The target was part of alanine–tRNA ligase from Pasteurellaceae, the enzyme that loads alanine onto its tRNA. The site combined a charged helix face with neighbouring glycine-rich strands, and the binder was a 119-residue nanobody. All structures and binding effects here came from computational prediction, not from the bench.

Target sequence: MQAGSDLAKSAVKINGVSVILHQLDGIETKSLRVMVDDLKNQLGSGVIVFASILDEKVNLVVGVTNDLTSKIKAGDLVNLMAQQVGGKGGGRPDMAMAGGSQPENVTQALTIAQNWLNEKL

Starting nanobody: QVQLQESGGGLVQAGGSLRLSCAASGSTDSILDVGWYRQAPGKLRELVAAIMISGRTNYADSVKGRFTISRDNAKNTVYLQMNSLKAEDTAVYYCNAEAFIDYQYHEYWGQGTQVTVSS

Here is the predicted structure of the unmutated complex.
């Protein structure tokens, strides 16, 4: 099945909010951003968090649907994750991205993101 | 680095049309989403239209059906076609580009172009 369709079905609920959170290695940042945009549209309401290791670097993309941006800012989450992987990010409340130099810490960054979402949602 | 140059602003009568251009130069392969914002005197800067790297477009409610954003990748240029202009569309219009360069997020703004709609 196509990755976008399968990923939308893999969403979990955190306090009633759909969340997709995955590591998808080998995918560059532009492609991750396209995937996040497509998933935001498919979900209608939710949060998407992707991390990818490519060429010993980390790409992070966070998407937040517009109905949730008053509660959750994509940039806040992506920068929390970036701190774990030795990077820095930025973006809009609904879409933010970061790079990182420490791919060994990607699992930790994803765990911290899940915990943060449990607290904020 | 990315540089953005807006053009196409000017004076136009209500009901008329203008086409704004935002030409990008520099690291143009690194550009992601591009948008048009506007700011009228005494008001906050607001998003008018955006075109995403995915190809999706987004419009402020106040301009839906009248404005169309489009992208010409061969010319590294984004356009805002503004039809059925109203006095309330009078503002400085700014081009904004998001870019990801050397694993870092960047945001670039043009200098702005004045649009004035007379009644």
């Amino acid at each position: 099945m196509q990755a976008g369709s399968d990923l939308a079905k893999s969403a979990v609920k955190i306090n009633g909010v759909s969340v997709i959170l995955h590591q998808l290695d080998g995918i560059e940042t532009k492609s991750l951003r396209v995937m996040v945009d497509d998933l935001k549209n498919q979900l209608g309401s939710g949060v998407i968090v992707f991390a990818s290791i490519l060429d010993e670097k980390v790409n992070l993309v966070v998407g937040v649907t517009n109905d949730l941006t008053s509660k959750i800012k994509a940039g806040d989450l992506v920068n929390l994750m970036a701190q774990q992987v030795g990077g820095k990010g930025g973006g809009r409340p609904d879409m933010a991205m970061a790079g990182g130099s420490q791919p060994e810490n990607v699992t930790q960054a994803l765990t911290i993101a899940q915990n943060w979402l449990n607290e904020k949602l | 680095q990315v540089q953005l140059q807006e053009s196409g602003g000017g004076l136009v009568q209500a009901g008329g049309s203008l086409r704004l251009s935002c030409a990008a130069s520099g690291s143009t392969d690194s550009i992601l989403d591009v948008g048009w914002y506007r700011q009228a005197p005494g008001k906050l800067r607001e998003l008018v239209a955006a075109i995403m790297i995915s190809g999706r477009t987004n419009y402020a409610d106040s301009v839906k059906g009248r404005f169309t954003i489009s992208r010409d990748n061969a010319k590294n240029t984004v356009y805002l076609q503004m039809n059925s202009l109203k006095a309330e569309d009078t503002a400085v219009y700014y081009c904004n580009a998001e870019a990801f360069i050397d694993y870092q997020y960047h945001e670039y703004w043009g200098q702005g172009t004045q649009v004035t709609v007379s009644s």

Numbering runs sequentially along each chain, without an antibody scheme. Initially, CDR1 and CDR2 lay against the target helix, CDR3 reached across the strands, and the binder's D33 and E98 both formed salt bridges with target R33 and R92. Each mutant was built on the reference, the best design so far, and compared with it.

The I31V and R56Y substitutions were predicted to spare affinity. Binder position 31 only grazed target K30 either way. In CDR2, R56 had formed salt bridges with target D37 and D38 and packed on N41; tyrosine packed on D37 and N41 and hydrogen-bonded to D38. A positive charge therefore seemed dispensable there, and the reference stayed.

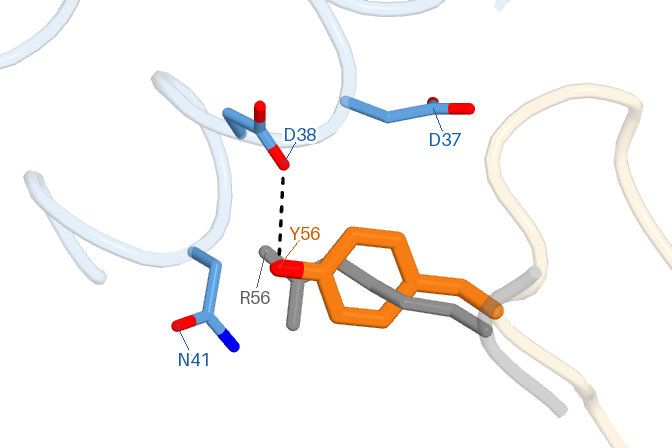
R56Y beside target D37, D38 and N41, with the old side chain gray, the new one orange and target residues blue. Only one of the repeated predictions is pictured each time, with dashes for its possible hydrogen bonds; a bond that most other predictions lack is treated as absent in the text.

Y105L, in CDR3, rendered the binder less potent in the model. Leucine lay on target G90 and G91 as tyrosine had, but the binder's I53 lost target R33, and its Y103 lost K57 and N59. Glycines leave the backbone exposed, and a flat ring probably covered it better than a branched chain.

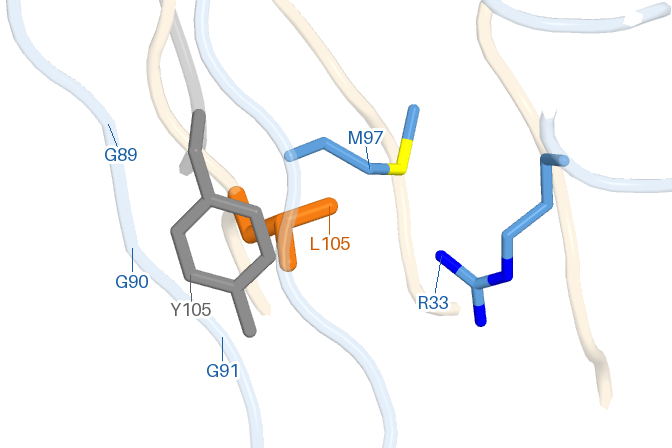
Y105L with target R33, G89, G90, G91 and M97.

For S30Y with F100W, the bottom line was no predicted change, so neither was kept. Binder position 30 remained at the fringe of target K30. Tryptophan retained the phenylalanine's packing on target T29, M97 and A98, reached G99 and hydrogen-bonded to T29, while the binder's S54 stopped packing on target D37.

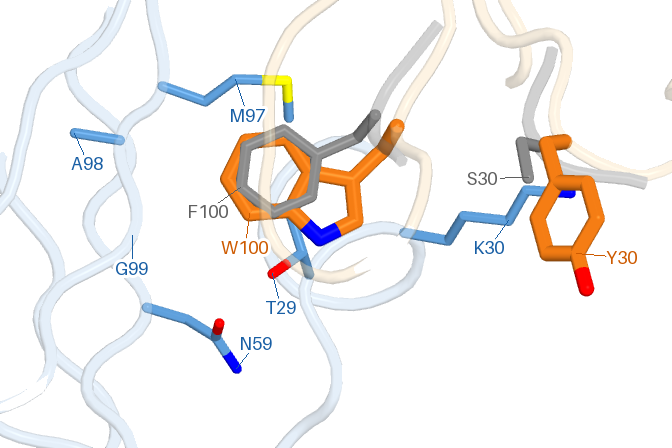
F100W and S30Y with target T29, K30, N59, M97, A98 and G99.

With R56K and Y103F, computed affinity fell sharply. Lysine kept the salt bridge to target D38, but exchanged the one to D37 for packing and a hydrogen bond to its backbone, and lost N41. Phenylalanine still packed on target K57 and N59 and added V58, but the main-chain hydrogen bond from Y103 to target G99 disappeared. This mutant alone could not apportion the damage.

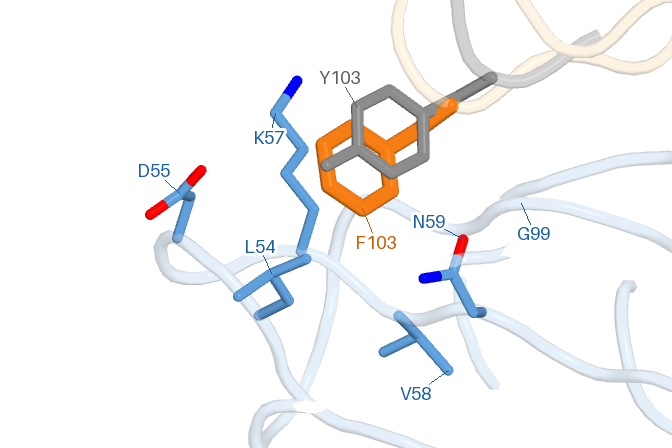
Y103F with target L54, D55, K57, V58, N59 and G99.

Against the reference, M52N was predicted to be weaker. The CDR2 methionine had only brushed target D37 and R92. Asparagine gained a hydrogen bond to D37, while the binder's S54 lost its packing there. Perhaps the new bond did not repay the cost of stripping water from an amide.

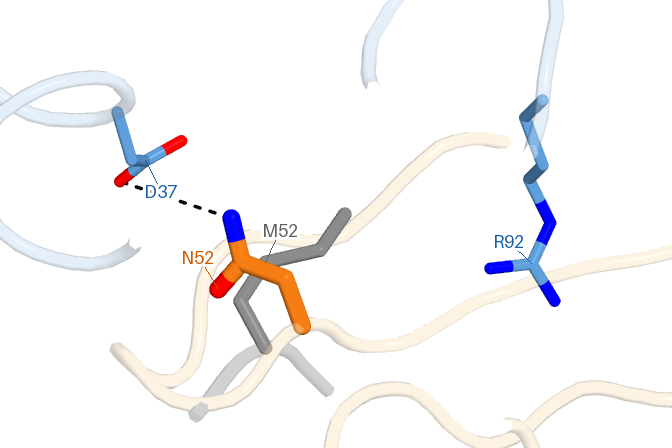
M52N with target D37 and R92.

The D33E substitution severely compromised predicted affinity. Glutamate kept the salt bridges to target R33 and R92 and packed on both, but CDR2 contacts shifted: I53 lost target R33, and packing on target D37 passed from S54 to M52 and R56. With the charge unchanged, the extra methylene presumably upset a closely spaced arrangement.

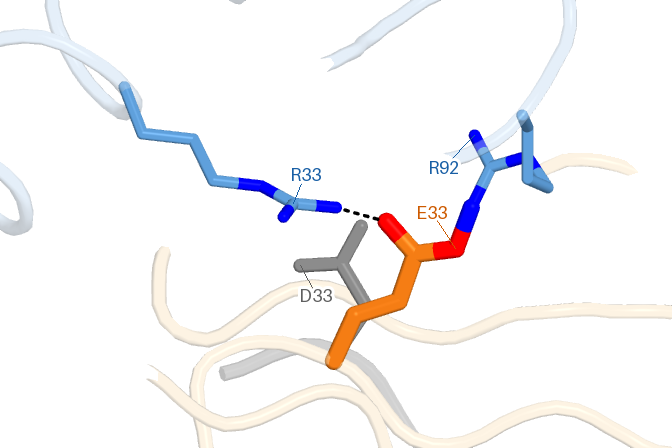
D33E with target R33 and R92.

D29G with S54R made the binder much less potent in the prediction. Glycine preserved the backbone hydrogen bond from binder position 29 to target K30. Arginine gave up the serine's hydrogen bond and packing at target D37, instead touching V34 and forming a salt bridge with D38. It may have been too bulky, although the flexibility of glycine could also have been costly.

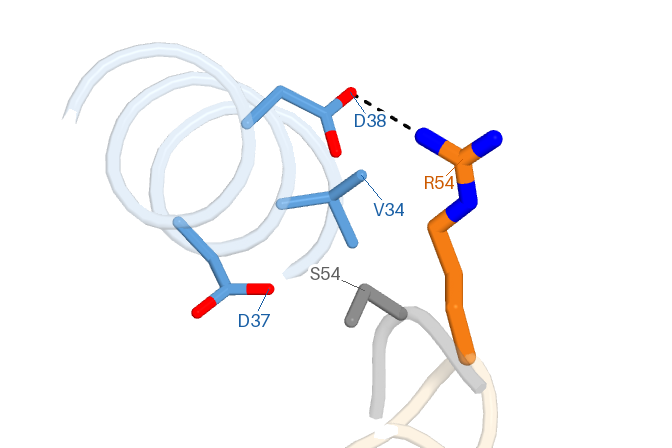
S54R with target V34, D37 and D38.

The computed verdict on F100E with Y103G was binding unaffected. Glutamate still packed on target T29 and M97 but lost A98. Glycine surrendered the packing on target K57 and N59 while keeping the main-chain bond to G99. This suggested that the two original rings contributed modestly, unless the substitutions offset each other. The reference was unchanged.

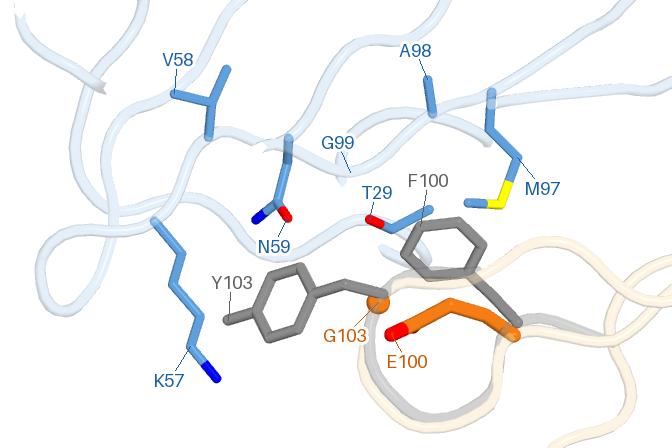
Y103G and F100E with target T29, K57, V58, N59, M97, A98 and G99.

With I31R and Y103F, predicted affinity dropped steeply. The binder could no longer be placed reliably, so there were no new contacts to interpret. I31 had been peripheral, whereas Y103 had engaged target K57, N59 and G99. Y103F had now appeared in two poor mutants, though never alone.

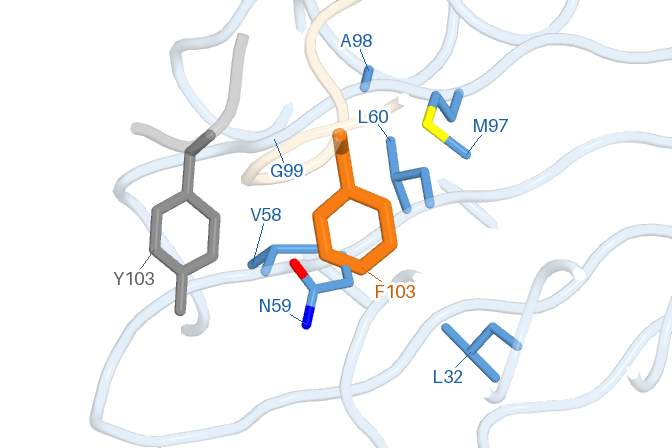
Y103F, with the mutant laid onto the reference pose, near target L32, V58, N59, L60, M97, A98 and G99.

E98R with Y105F was modelled as far weaker than the reference, again without a trustworthy pose. E98 had paired with target R33 and R92, so arginine would bring like charges together. That seemed a likelier cause than removing a hydroxyl from the ring over target G90 and G91, but the two were not separated.

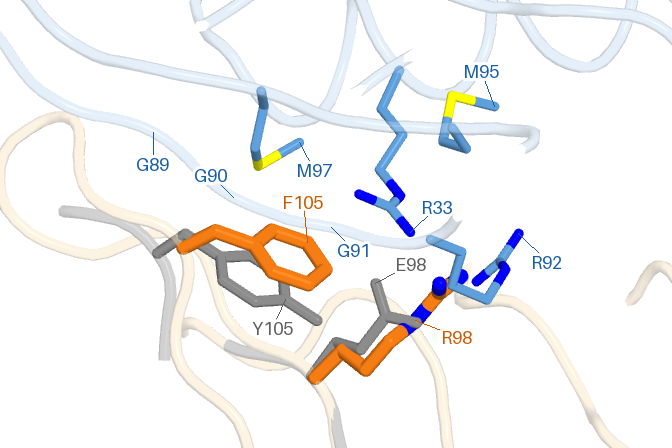
Y105F and E98R, with the mutant laid onto the reference pose, near target R33, G89, G90, G91, R92, M95 and M97.

The R56K substitution on its own badly compromised computed affinity. The salt bridges to target D37 and D38 and the packing on N41 gave way to just a hydrogen bond with the D37 backbone. Since neutral tyrosine had been tolerated, engaging these side chains apparently mattered more than carrying a charge. Lysine could also have accounted for the earlier loss with R56K and Y103F.

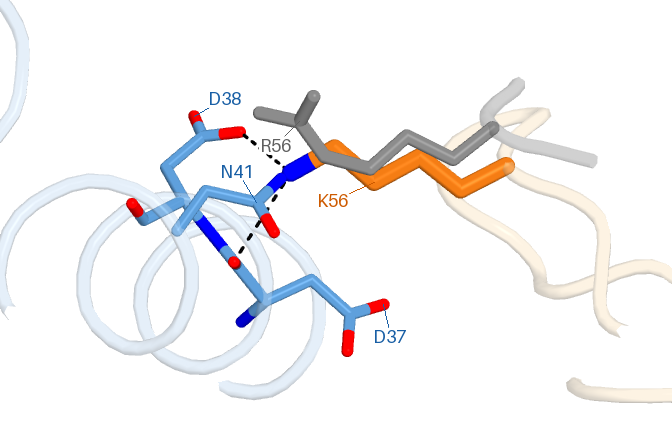
R56K with target D37, D38 and N41.

L32E left the binder far less potent by prediction, with no dependable pose. The CDR1 leucine had packed against target K30, R33 and M97. Although two of these are basic, it was probably using their aliphatic stems, a surface poorly suited to a carboxylate.

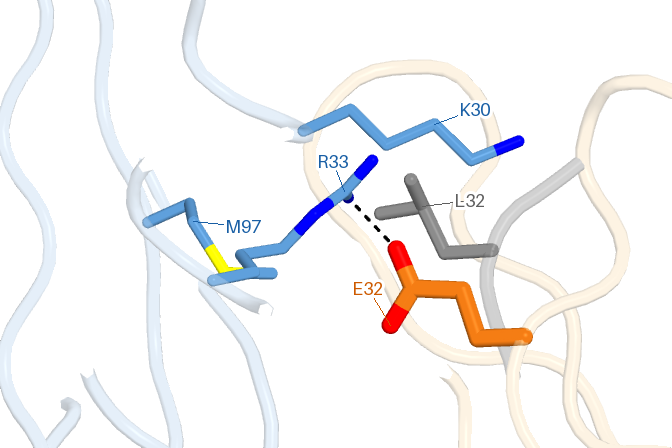
L32E with target K30, R33 and M97.

For L32F with E98S, the prediction came down to much poorer binding, and the pose was again uncertain. Phenylalanine may have crowded the space among target K30, R33 and M97, while serine could not replace the salt bridges to R33 and R92. Either might have sufficed.

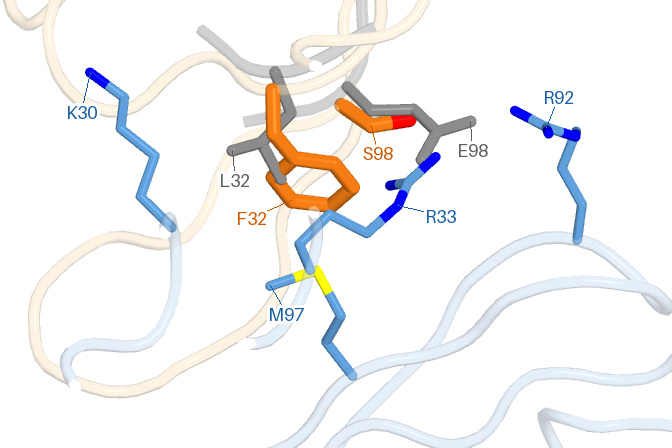
L32F and E98S with target K30, R33, R92 and M97.

With Y103W, predicted affinity rose. The residue left target K57 and N59, gave up its main-chain bond to G99, and packed instead on target G87, K88, G99, G100 and S101. The binder's neighbouring Q104 also picked up target K88. The broad indole seemed well matched to this flat, glycine-rich patch, and the mutant became the reference.

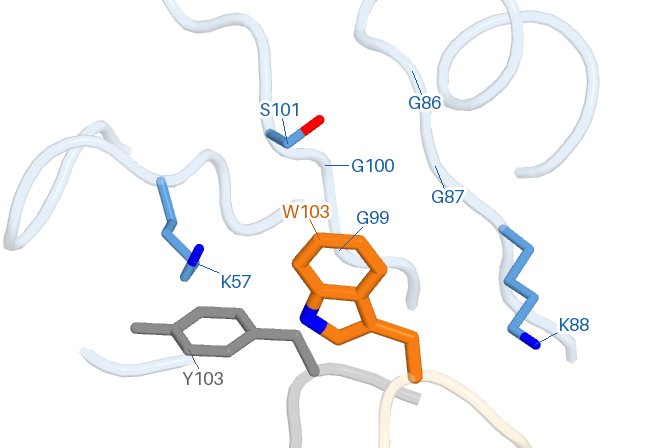
Y103W with target K57, G86, G87, K88, G99, G100 and S101.

Against this new reference, I53L with R56N was computed to be stronger. Leucine kept the packing on target K30 and V34 but released R33. Asparagine replaced the salt bridges to target D37 and D38 with hydrogen bonds and lost N41, while the binder's M52 settled onto D37. A compact amide may have held both aspartates with less flexibility to lose, but neither substitution could be credited alone. Both were carried forward alongside W103.

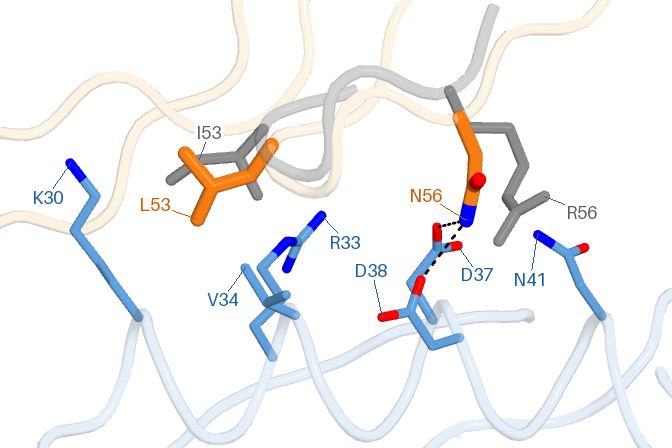
R56N and I53L with target K30, R33, V34, D37, D38 and N41.

The W103G substitution compromised affinity in the model. The main-chain bond to target G99 returned, but the indole's packing on G87, K88 and G99 to S101 vanished, as did the contact between binder Q104 and target K88. Glycine had passed for tyrosine when paired with F100E, but could not stand in for tryptophan.

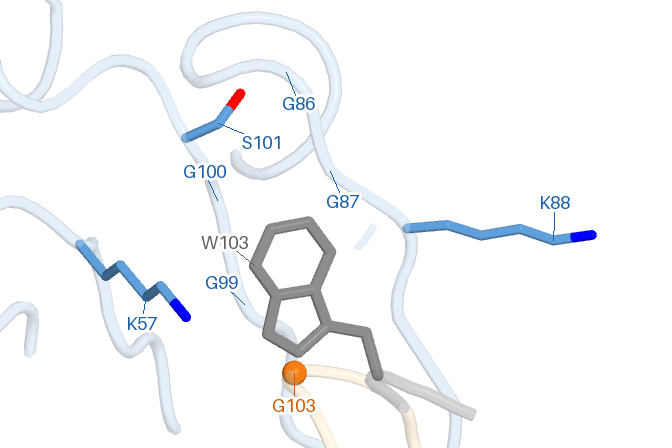
W103G with target K57, G86, G87, K88, G99, G100 and S101.

W103H was predicted to render the binder much less potent. Histidine abandoned the glycine-rich patch to pack on target K57 and hydrogen-bond to N59. The binder's E98 also lost packing on target R92, and its S54 on V34. This wider disturbance might explain why a small polar ring fared worse than no side chain.

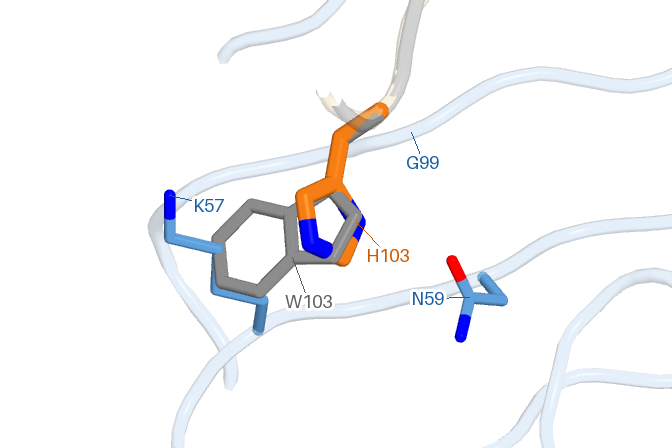
W103H, with the reference laid onto the new pose, near target K57, N59 and G99.

The predicted upshot of D29S with L53V was far poorer binding. Serine kept the backbone bond to target K30, but the shorter valine touched only K30 and lost V34. The binder's N56 lost its bond to target D38, and W103 moved from target G87 and K88 toward L54, K57 and V58. Valine may have underfilled its place on the helix, although both mutants lacking the binder's D29 had fared badly, so its charge could also have mattered.

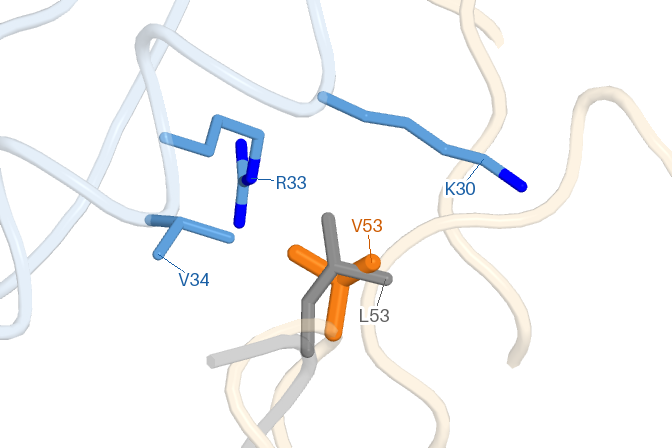
L53V with target K30, R33 and V34.

The best design overall thus carried I53L, R56N and Y103W. It was predicted to bind far better than the starting nanobody, with a confidently modelled interface.

Final nanobody: QVQLQESGGGLVQAGGSLRLSCAASGSTDSILDVGWYRQAPGKLRELVAAIMLSGNTNYADSVKGRFTISRDNAKNTVYLQMNSLKAEDTAVYYCNAEAFIDWQYHEYWGQGTQVTVSS

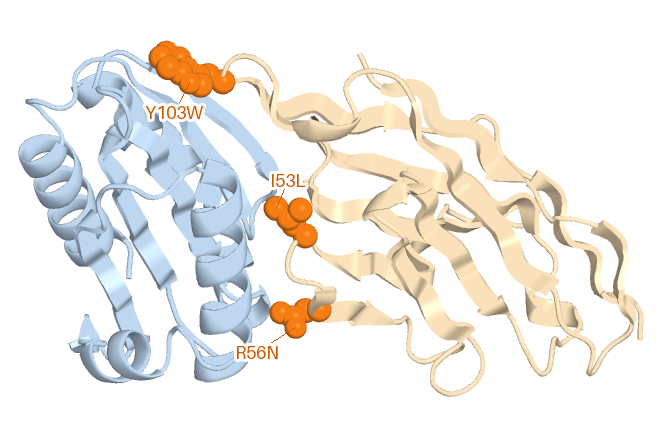
The final complex, with the target pale blue, the binder pale orange and the side chains that differ from the start as orange spheres.

The predictions favored an acidic pair, the binder's D33 and E98, facing target R33 and R92, with the short aspartate at 33. Along the target helix they favored leucines at binder positions 32 and 53, methionine at 52, and small hydrogen-bonding groups, S54 and N56, against target D37 and D38. Over the target's glycines they favored broad, flat rings, W103 and Y105. Binder positions 30 and 100 looked more forgiving, and D29 was safest left alone. The changes to avoid were a carboxylate at 32, a longer acid at 33, asparagine at 52, lysine at 56, glycine or histidine for W103, and leucine at 105. On evidence from paired substitutions only, the predictions also argued against phenylalanine at 32 or 103, arginine at 31 or 54, valine at 53 and losing the acid at 98.